# Mutations in a minibinder against the sigma factor SigW

The starting design was a helical minibinder of 65 residues, modelled against the ECF RNA polymerase sigma factor SigW. All structures and outcomes here are computed rather than measured, and real binding may differ.

Target sequence: MTVTREPRLGEPPPGETADRPERPDRGEAIDFDGLYHAHFRSLTLQLAAYCGDLSQAQDLVQEAFCRAFARWSRVSRYDDPVAWVRRVAWNLATSRWRRLRTAQSWLHRQREEHVPGPGPDRVALTAALAQLPTPQRRAVVLHYLADLSVVQIAEQEGVPEGTVKSWLHRGRAALAAQLTTTNEVNHHD

Starting binder sequence: MITLVDYLENEASPETRELFIDRVAELIVREAGTGETKEEVKEELRKMSIEERYELFLYYIAKSQ

Co-folded model of the target and the binder:
């Protein structure tokens, strides 16, 4: 097994020294461990909020970072390496979450019935994000937890900005409706 | 289905809980316009339960725009 010094297939071997020197690890450039430690928890929070499966959120984020590590020579040269990792993580979550949700529903029906707890207004509010339709929930999590602009969400999701704006508008409106039901006691004026 | 509140209560590390507090505080500073610093808002959020922070998060999302 070749150690970390694999051949550089995309670069011709120089008949002379490369035109620009091979840069050593720059002190200002984020290395893989730095990127991992800076972003793993944020991505896990995002995916956990989206899919509701905590173990799978961690596994999917870990897988995304494993893919970045395997491609680190390319990923580290991108303008925004975390955007690459986030896109991979969310792509994995979108397809894996659908499959895992189907299997999870089957497992829950086999083992025990999932029922809401008592206190319907309180329980409904704590599940408010989970109750959003998938595109609205995705947009809300990306915008408010991942801090992406409408343009960035549109690029990541492969949709027009108008679609993202519509998802956010409907997501906010759905949350407002849930809060109005819960807040009627708290708004006495 | 497991909610964000369930995750923050049962699985999230202290660092992840603090990250959520940071996101809620950023949203509050942006939307409430009270002049408080983000750190002042975070200090108040740390005194609250996870459910209270989540409810504030939802409230200020709904209020944005």

The binder's N-terminus and first helix lay against target Leu45, Ala48, Ala49, Leu54 and Thr126. Its second helix ran past target Arg41, Ser42, Tyr144 and Leu145, while its fourth met a largely nonpolar surface including Leu125, Leu129 and Leu175. Each step mutated the incumbent, the best binder so far.

## Step 1: Thr3→Val, Leu4→Trp, Leu8→Val

Under these mutations, predicted binding was far worse. Binder Thr3 had touched target Thr126 and Ala127, Leu4 had rested on Ala49, and Leu8 had grazed Leu45. The variant could not be placed reliably. Tryptophan may have been too bulky beside Ala49, but its effect was not isolated.

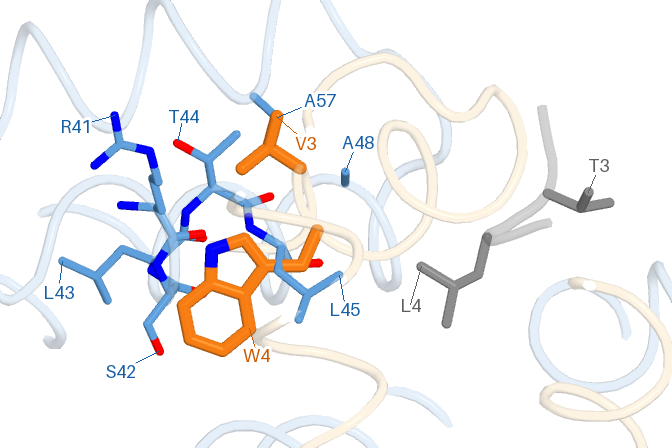
Leu4→Trp and Thr3→Val on the earlier pose near target Leu45 and Ala48, with old side chains gray, new ones orange and target residues blue. The close-ups each come from a single predicted structure, whose polar contacts are dashed; the description keeps to bonds found in a majority of the models.

## Step 2: Leu4→Ala, Tyr7→Phe, Glu51→Val

For this binder, the combination was predicted to hinder binding severely, leaving no dependable pose. Binder Leu4 had covered target Ala49, Tyr7 had lain across Leu45, Ala48 and Leu54, and Glu51 had brushed Arg122 and Thr126. Nonpolar bulk, a hydroxyl and a charge were removed together, and any could have mattered.

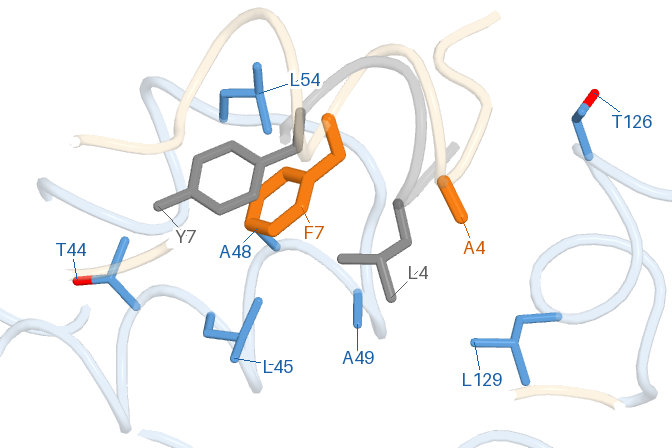
Tyr7→Phe and Leu4→Ala on the earlier pose, with target Leu45, Ala48, Ala49 and Leu54.

## Step 3: Arg53→Gln

Predicted binding strength for the Arg53→Gln variant was lower than for the incumbent, and its placement was uncertain. Binder Arg53, in the fourth helix, had made no lasting target contact, so the interface did not explain the result.

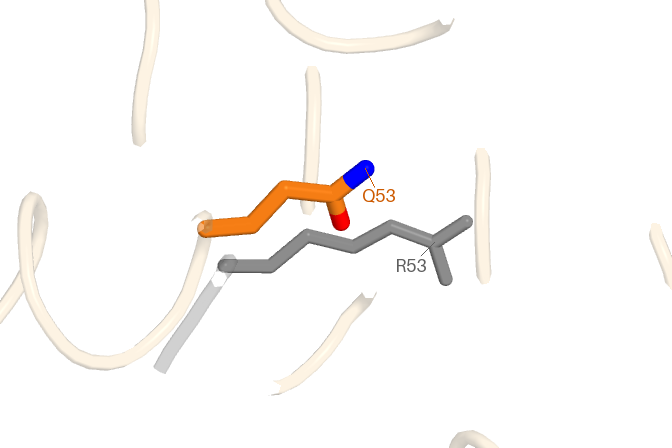
Arg53→Gln, with no target residue close enough to be drawn.

## Step 4: Glu26→Lys, Tyr59→Lys

Upon these mutations, the complex was predicted to form more readily, and the variant became the incumbent. Binder Glu26, in the second helix, had lacked a steady partner, whereas Lys26 formed a salt bridge with target Asp147. Position 59 only skimmed target Leu179 before and after. Charge complementarity was a plausible cause, although neither lysine was tested alone.

Elsewhere, binder Tyr54 gained contact with target Leu125. Binder Met1 left target Ala130, Leu58 left Ala128, and Glu55 lost its salt bridge to Arg122.

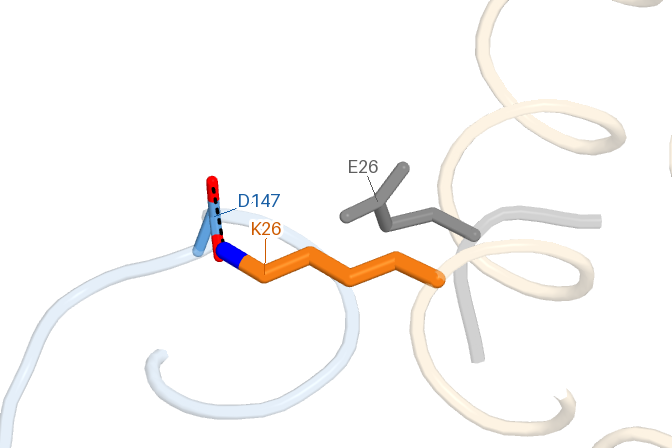
Glu26→Lys beside target Asp147.

## Step 5: Leu58→Glu

Leu58→Glu was annotated as strongly affinity-reducing in the prediction, with no credible pose. Binder Leu58 had sat among target Leu125, Leu129, Leu175 and Leu179. Burying a carboxylate among leucines would probably cost hydration without supplying a compensating partner.

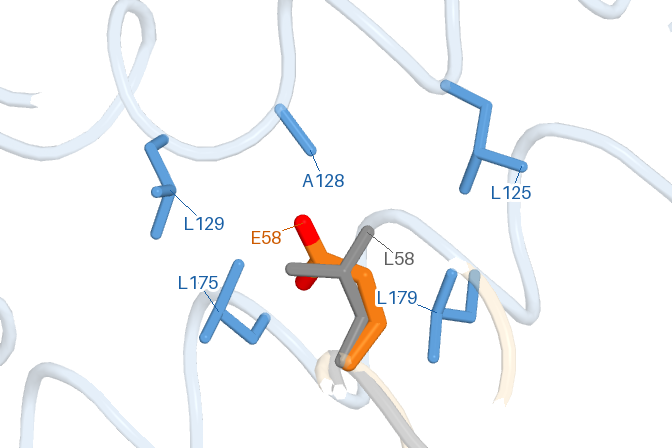
Leu58→Glu on the earlier pose, among target Leu125, Leu129, Leu175 and Leu179.

## Step 6: Val5→Leu, Glu9→Thr, Phe57→Ile

Computed binding placed this variant far below the incumbent, and its pose was unresolved. Binder Val5 and Glu9 had no persistent target contacts in the incumbent, while Phe57 had pressed against target Tyr144 and Leu145. Loss of that ring was the likeliest cause, though not a demonstrated one.

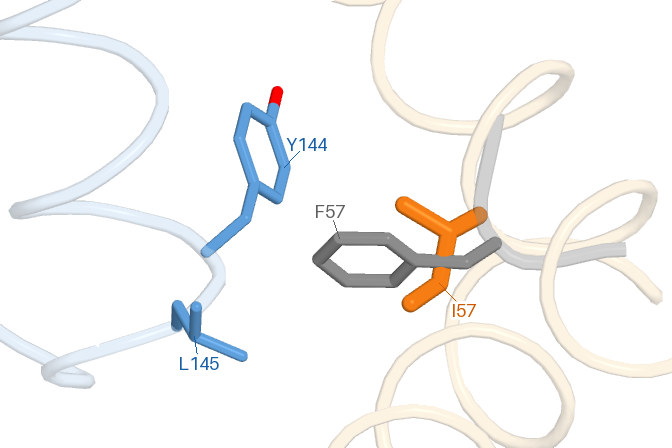
Phe57→Ile on the earlier pose, beside target Tyr144 and Leu145.

## Step 7: Val5→Thr, Thr16→Glu, Tyr54→Ala

Under these mutations, predicted binding was essentially unaffected, and the incumbent was kept. Binder Thr5 made a glancing new contact with target Thr126, and position 16 exchanged target Leu45 for Arg41. Binder Ala54 still touched target Leu125 but lacked the tyrosine's hydrogen bond to its backbone.

Binder Phe57 gained target Leu125 and Leu58 regained Ala128, while Glu11 lost Leu54, Glu55 lost Leu125 and Leu58 lost Leu129. The gains may have offset the losses.

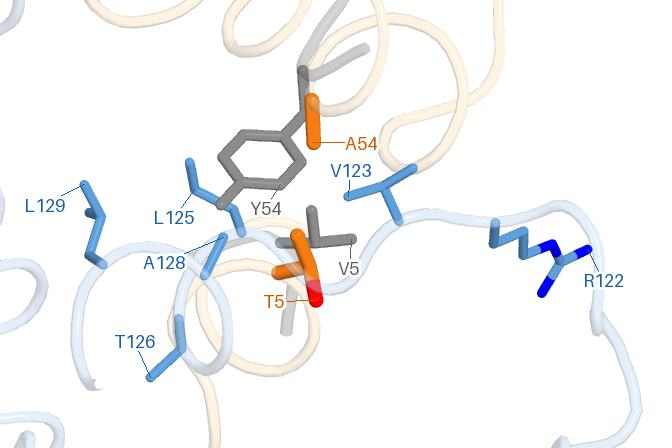
Tyr54→Ala and Val5→Thr near target Leu125, Thr126 and Leu129.

## Step 8: Arg30→Leu, Tyr54→Thr

For this binder, the pair was predicted to hinder binding greatly, and no trustworthy pose emerged. Binder Arg30 had lightly touched target His143 and Tyr144, and Tyr54 had leaned on and hydrogen-bonded to Leu125. Since alanine had been tolerated at position 54 in step 7, ring loss alone seemed an insufficient explanation. Threonine's lower helix propensity or the removal of Arg30 may have contributed.

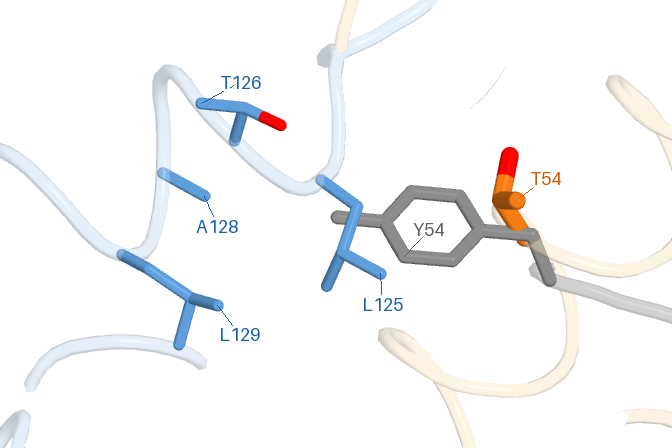
Tyr54→Thr near target Leu125, Thr126, Ala128 and Leu129.

## Step 9: Thr3→Asn, Phe20→Lys

Expected binding strength for this variant was far lower than for the incumbent, with no settled pose. Binder Thr3 had contacted target Thr126, and Phe20 had lain against Leu145. A charged lysine would be a poor partner for that leucine, although Asn3 could have shared the blame.

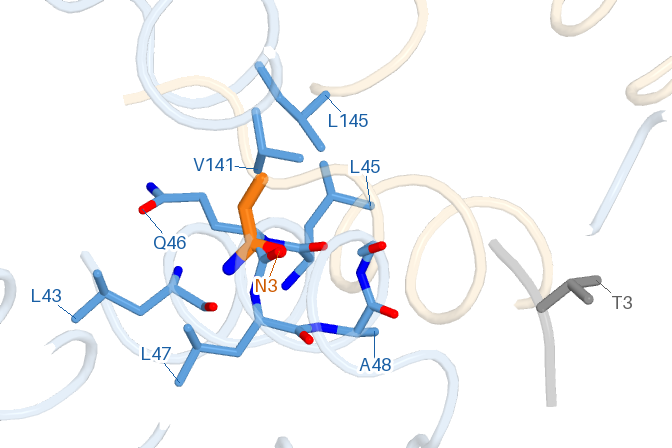
Thr3→Asn on the earlier pose, with target Leu45, Ala48, Ala49 and Leu145.

## Step 10: Leu19→Ile

Upon Leu19→Ile, the modelled complex formed more readily, and the mutation was carried forward. In the incumbent, binder Leu19 had touched target Ser42 and Leu45. Ile19 kept both and also reached Arg41. Because the two side chains are isomers, the gain probably reflected shape, with the earlier branch fitting this target helix more closely.

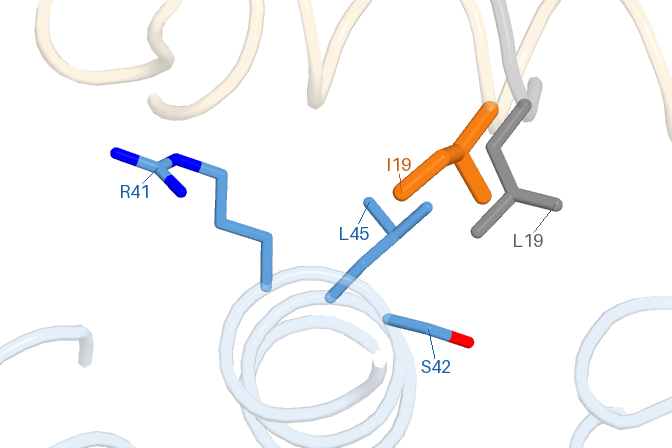
Leu19→Ile beside target Arg41, Ser42 and Leu45.

## Step 11: Ile61→Leu

Ile61→Leu was annotated as sharply affinity-reducing in the model, which found no reliable pose. Binder Ile61 had nestled against target Tyr144 and Leu175. Leucine preserved size and hydrophobicity, suggesting that this site also depended on where the side chain branched.

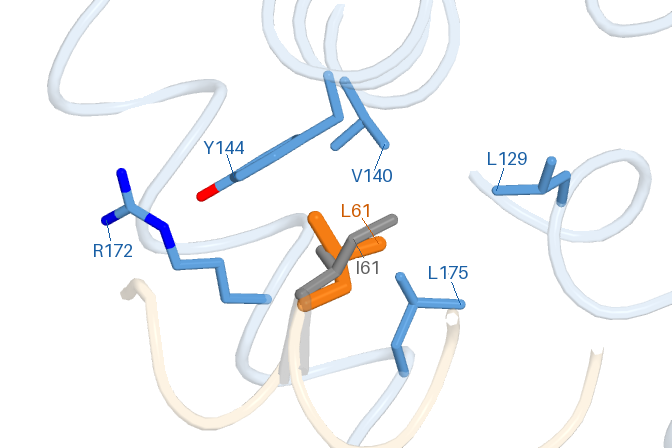
Ile61→Leu on the earlier pose, near target Val140, Tyr144 and Leu175.

## Step 12: Ala62→Pro

Computed binding put Ala62→Pro far below the incumbent, without a convincing pose. Binder Ala62 had met target Leu175 and Ala176 near the end of the fourth helix. Proline cannot donate a backbone hydrogen bond and probably distorted that turn.

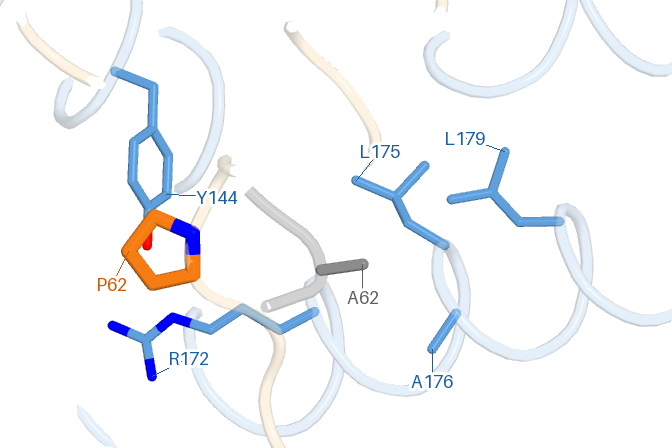
Ala62→Pro on the earlier pose, near target Leu175, Ala176 and Leu179.

## Step 13: Thr16→Trp, Arg23→Tyr, Leu58→Met

Under these mutations, predicted binding was much worse, and the binder's position was uncertain. Binder Thr16 had touched target Leu45, Arg23 had hydrogen-bonded to the Leu145 backbone and contacted Asp147, and Leu58 had met Leu129, Leu175 and Leu179. Crowding by tryptophan, loss of arginine's polar interactions and a looser methionine fit were all possible.

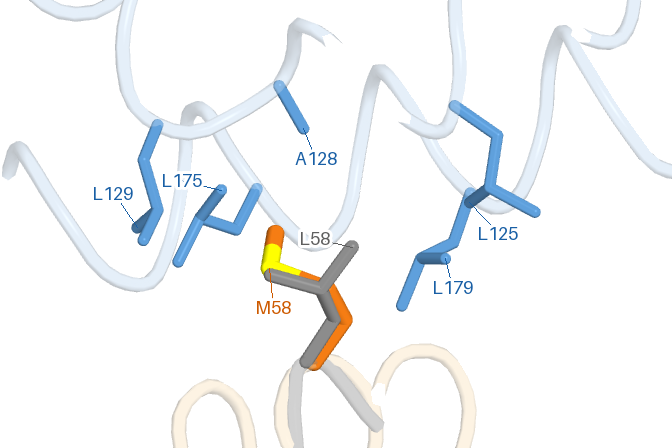
Leu58→Met on the earlier pose, among target Leu125, Leu129, Leu175 and Leu179.

## Step 14: Met1→Gln, Glu55→Arg, Ala62→Val

For this binder, the combination was predicted to help binding, and it became the incumbent. Binder Gln1 touched target Gly52 more faintly than methionine had, Arg55 retained contact with Leu125, and Val62 stayed against Leu175 and Ala176. Valine may have filled that space better without proline's backbone penalty, but the largely unchanged contacts did not identify a cause.

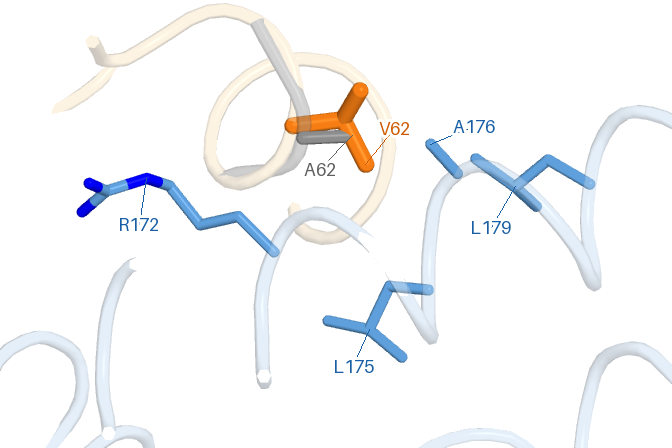
Ala62→Val near target Arg172, Leu175, Ala176 and Leu179.

## Step 15: Gln1→Met, Thr3→Asn, Asn10→Glu

Predicted binding strength for this variant was lower than for the incumbent, and the pose shifted. Binder position 1 moved from target Gly52 to Arg109, Asn3 lost threonine's contacts with Thr126 and Ala127, and position 10 remained unengaged.

Binder Phe57 gained target Leu125, but Ile2 lost its backbone hydrogen bond to Gly52, Val5 left Thr126 and Tyr7 left Ala48. The N-terminal region appeared to have loosened, though no single mutation could be held responsible.

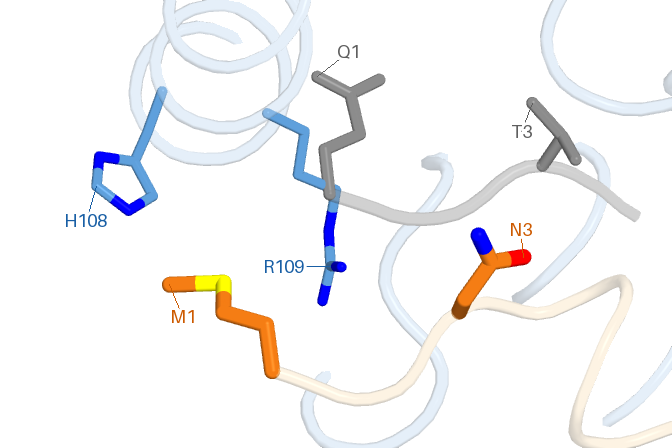
Gln1→Met and Thr3→Asn near target His108 and Arg109, with the old binder laid onto the new pose.

## The resulting design

The best design came from step 14 and carried Met1→Gln, Leu19→Ile, Glu26→Lys, Glu55→Arg, Tyr59→Lys and Ala62→Val. Its predicted binding was far better than at the start, and its interface was confidently modelled.

Final binder sequence: QITLVDYLENEASPETREIFIDRVAKLIVREAGTGETKEEVKEELRKMSIEERYRLFLKYIVKSQ

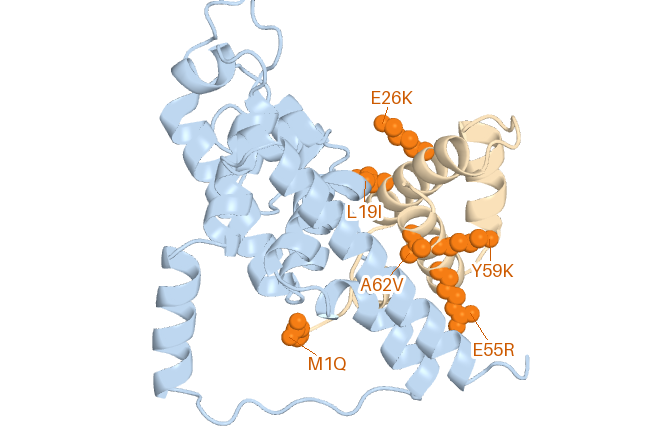
The final complex, with the target pale blue, the binder pale orange and side chains differing from the start as orange spheres.

## What the predictions favored

The predictions favored closely fitting nonpolar side chains on the binder: leucine at 58 among target Leu129, Leu175 and Leu179, isoleucine at 61 against Tyr144, and isoleucine at 19 against Arg41, Ser42 and Leu45. Evidence from combined mutations also supported Val62 beside target Leu175, Phe20 and Phe57 beside Leu145, and Thr3, Leu4 and Tyr7 at the N-terminal end.

Polar contacts complemented this core in the final model. Binder Arg23 and Lys26 faced target Asp147, Glu9 and Glu51 paired with Arg122, and Ser64 hydrogen-bonded to Tyr144.

The predictions argued against a negative charge at binder position 58, proline at 62 and glutamine at 53, despite that position's lack of target contact. They also cautioned against treating leucine and isoleucine as interchangeable.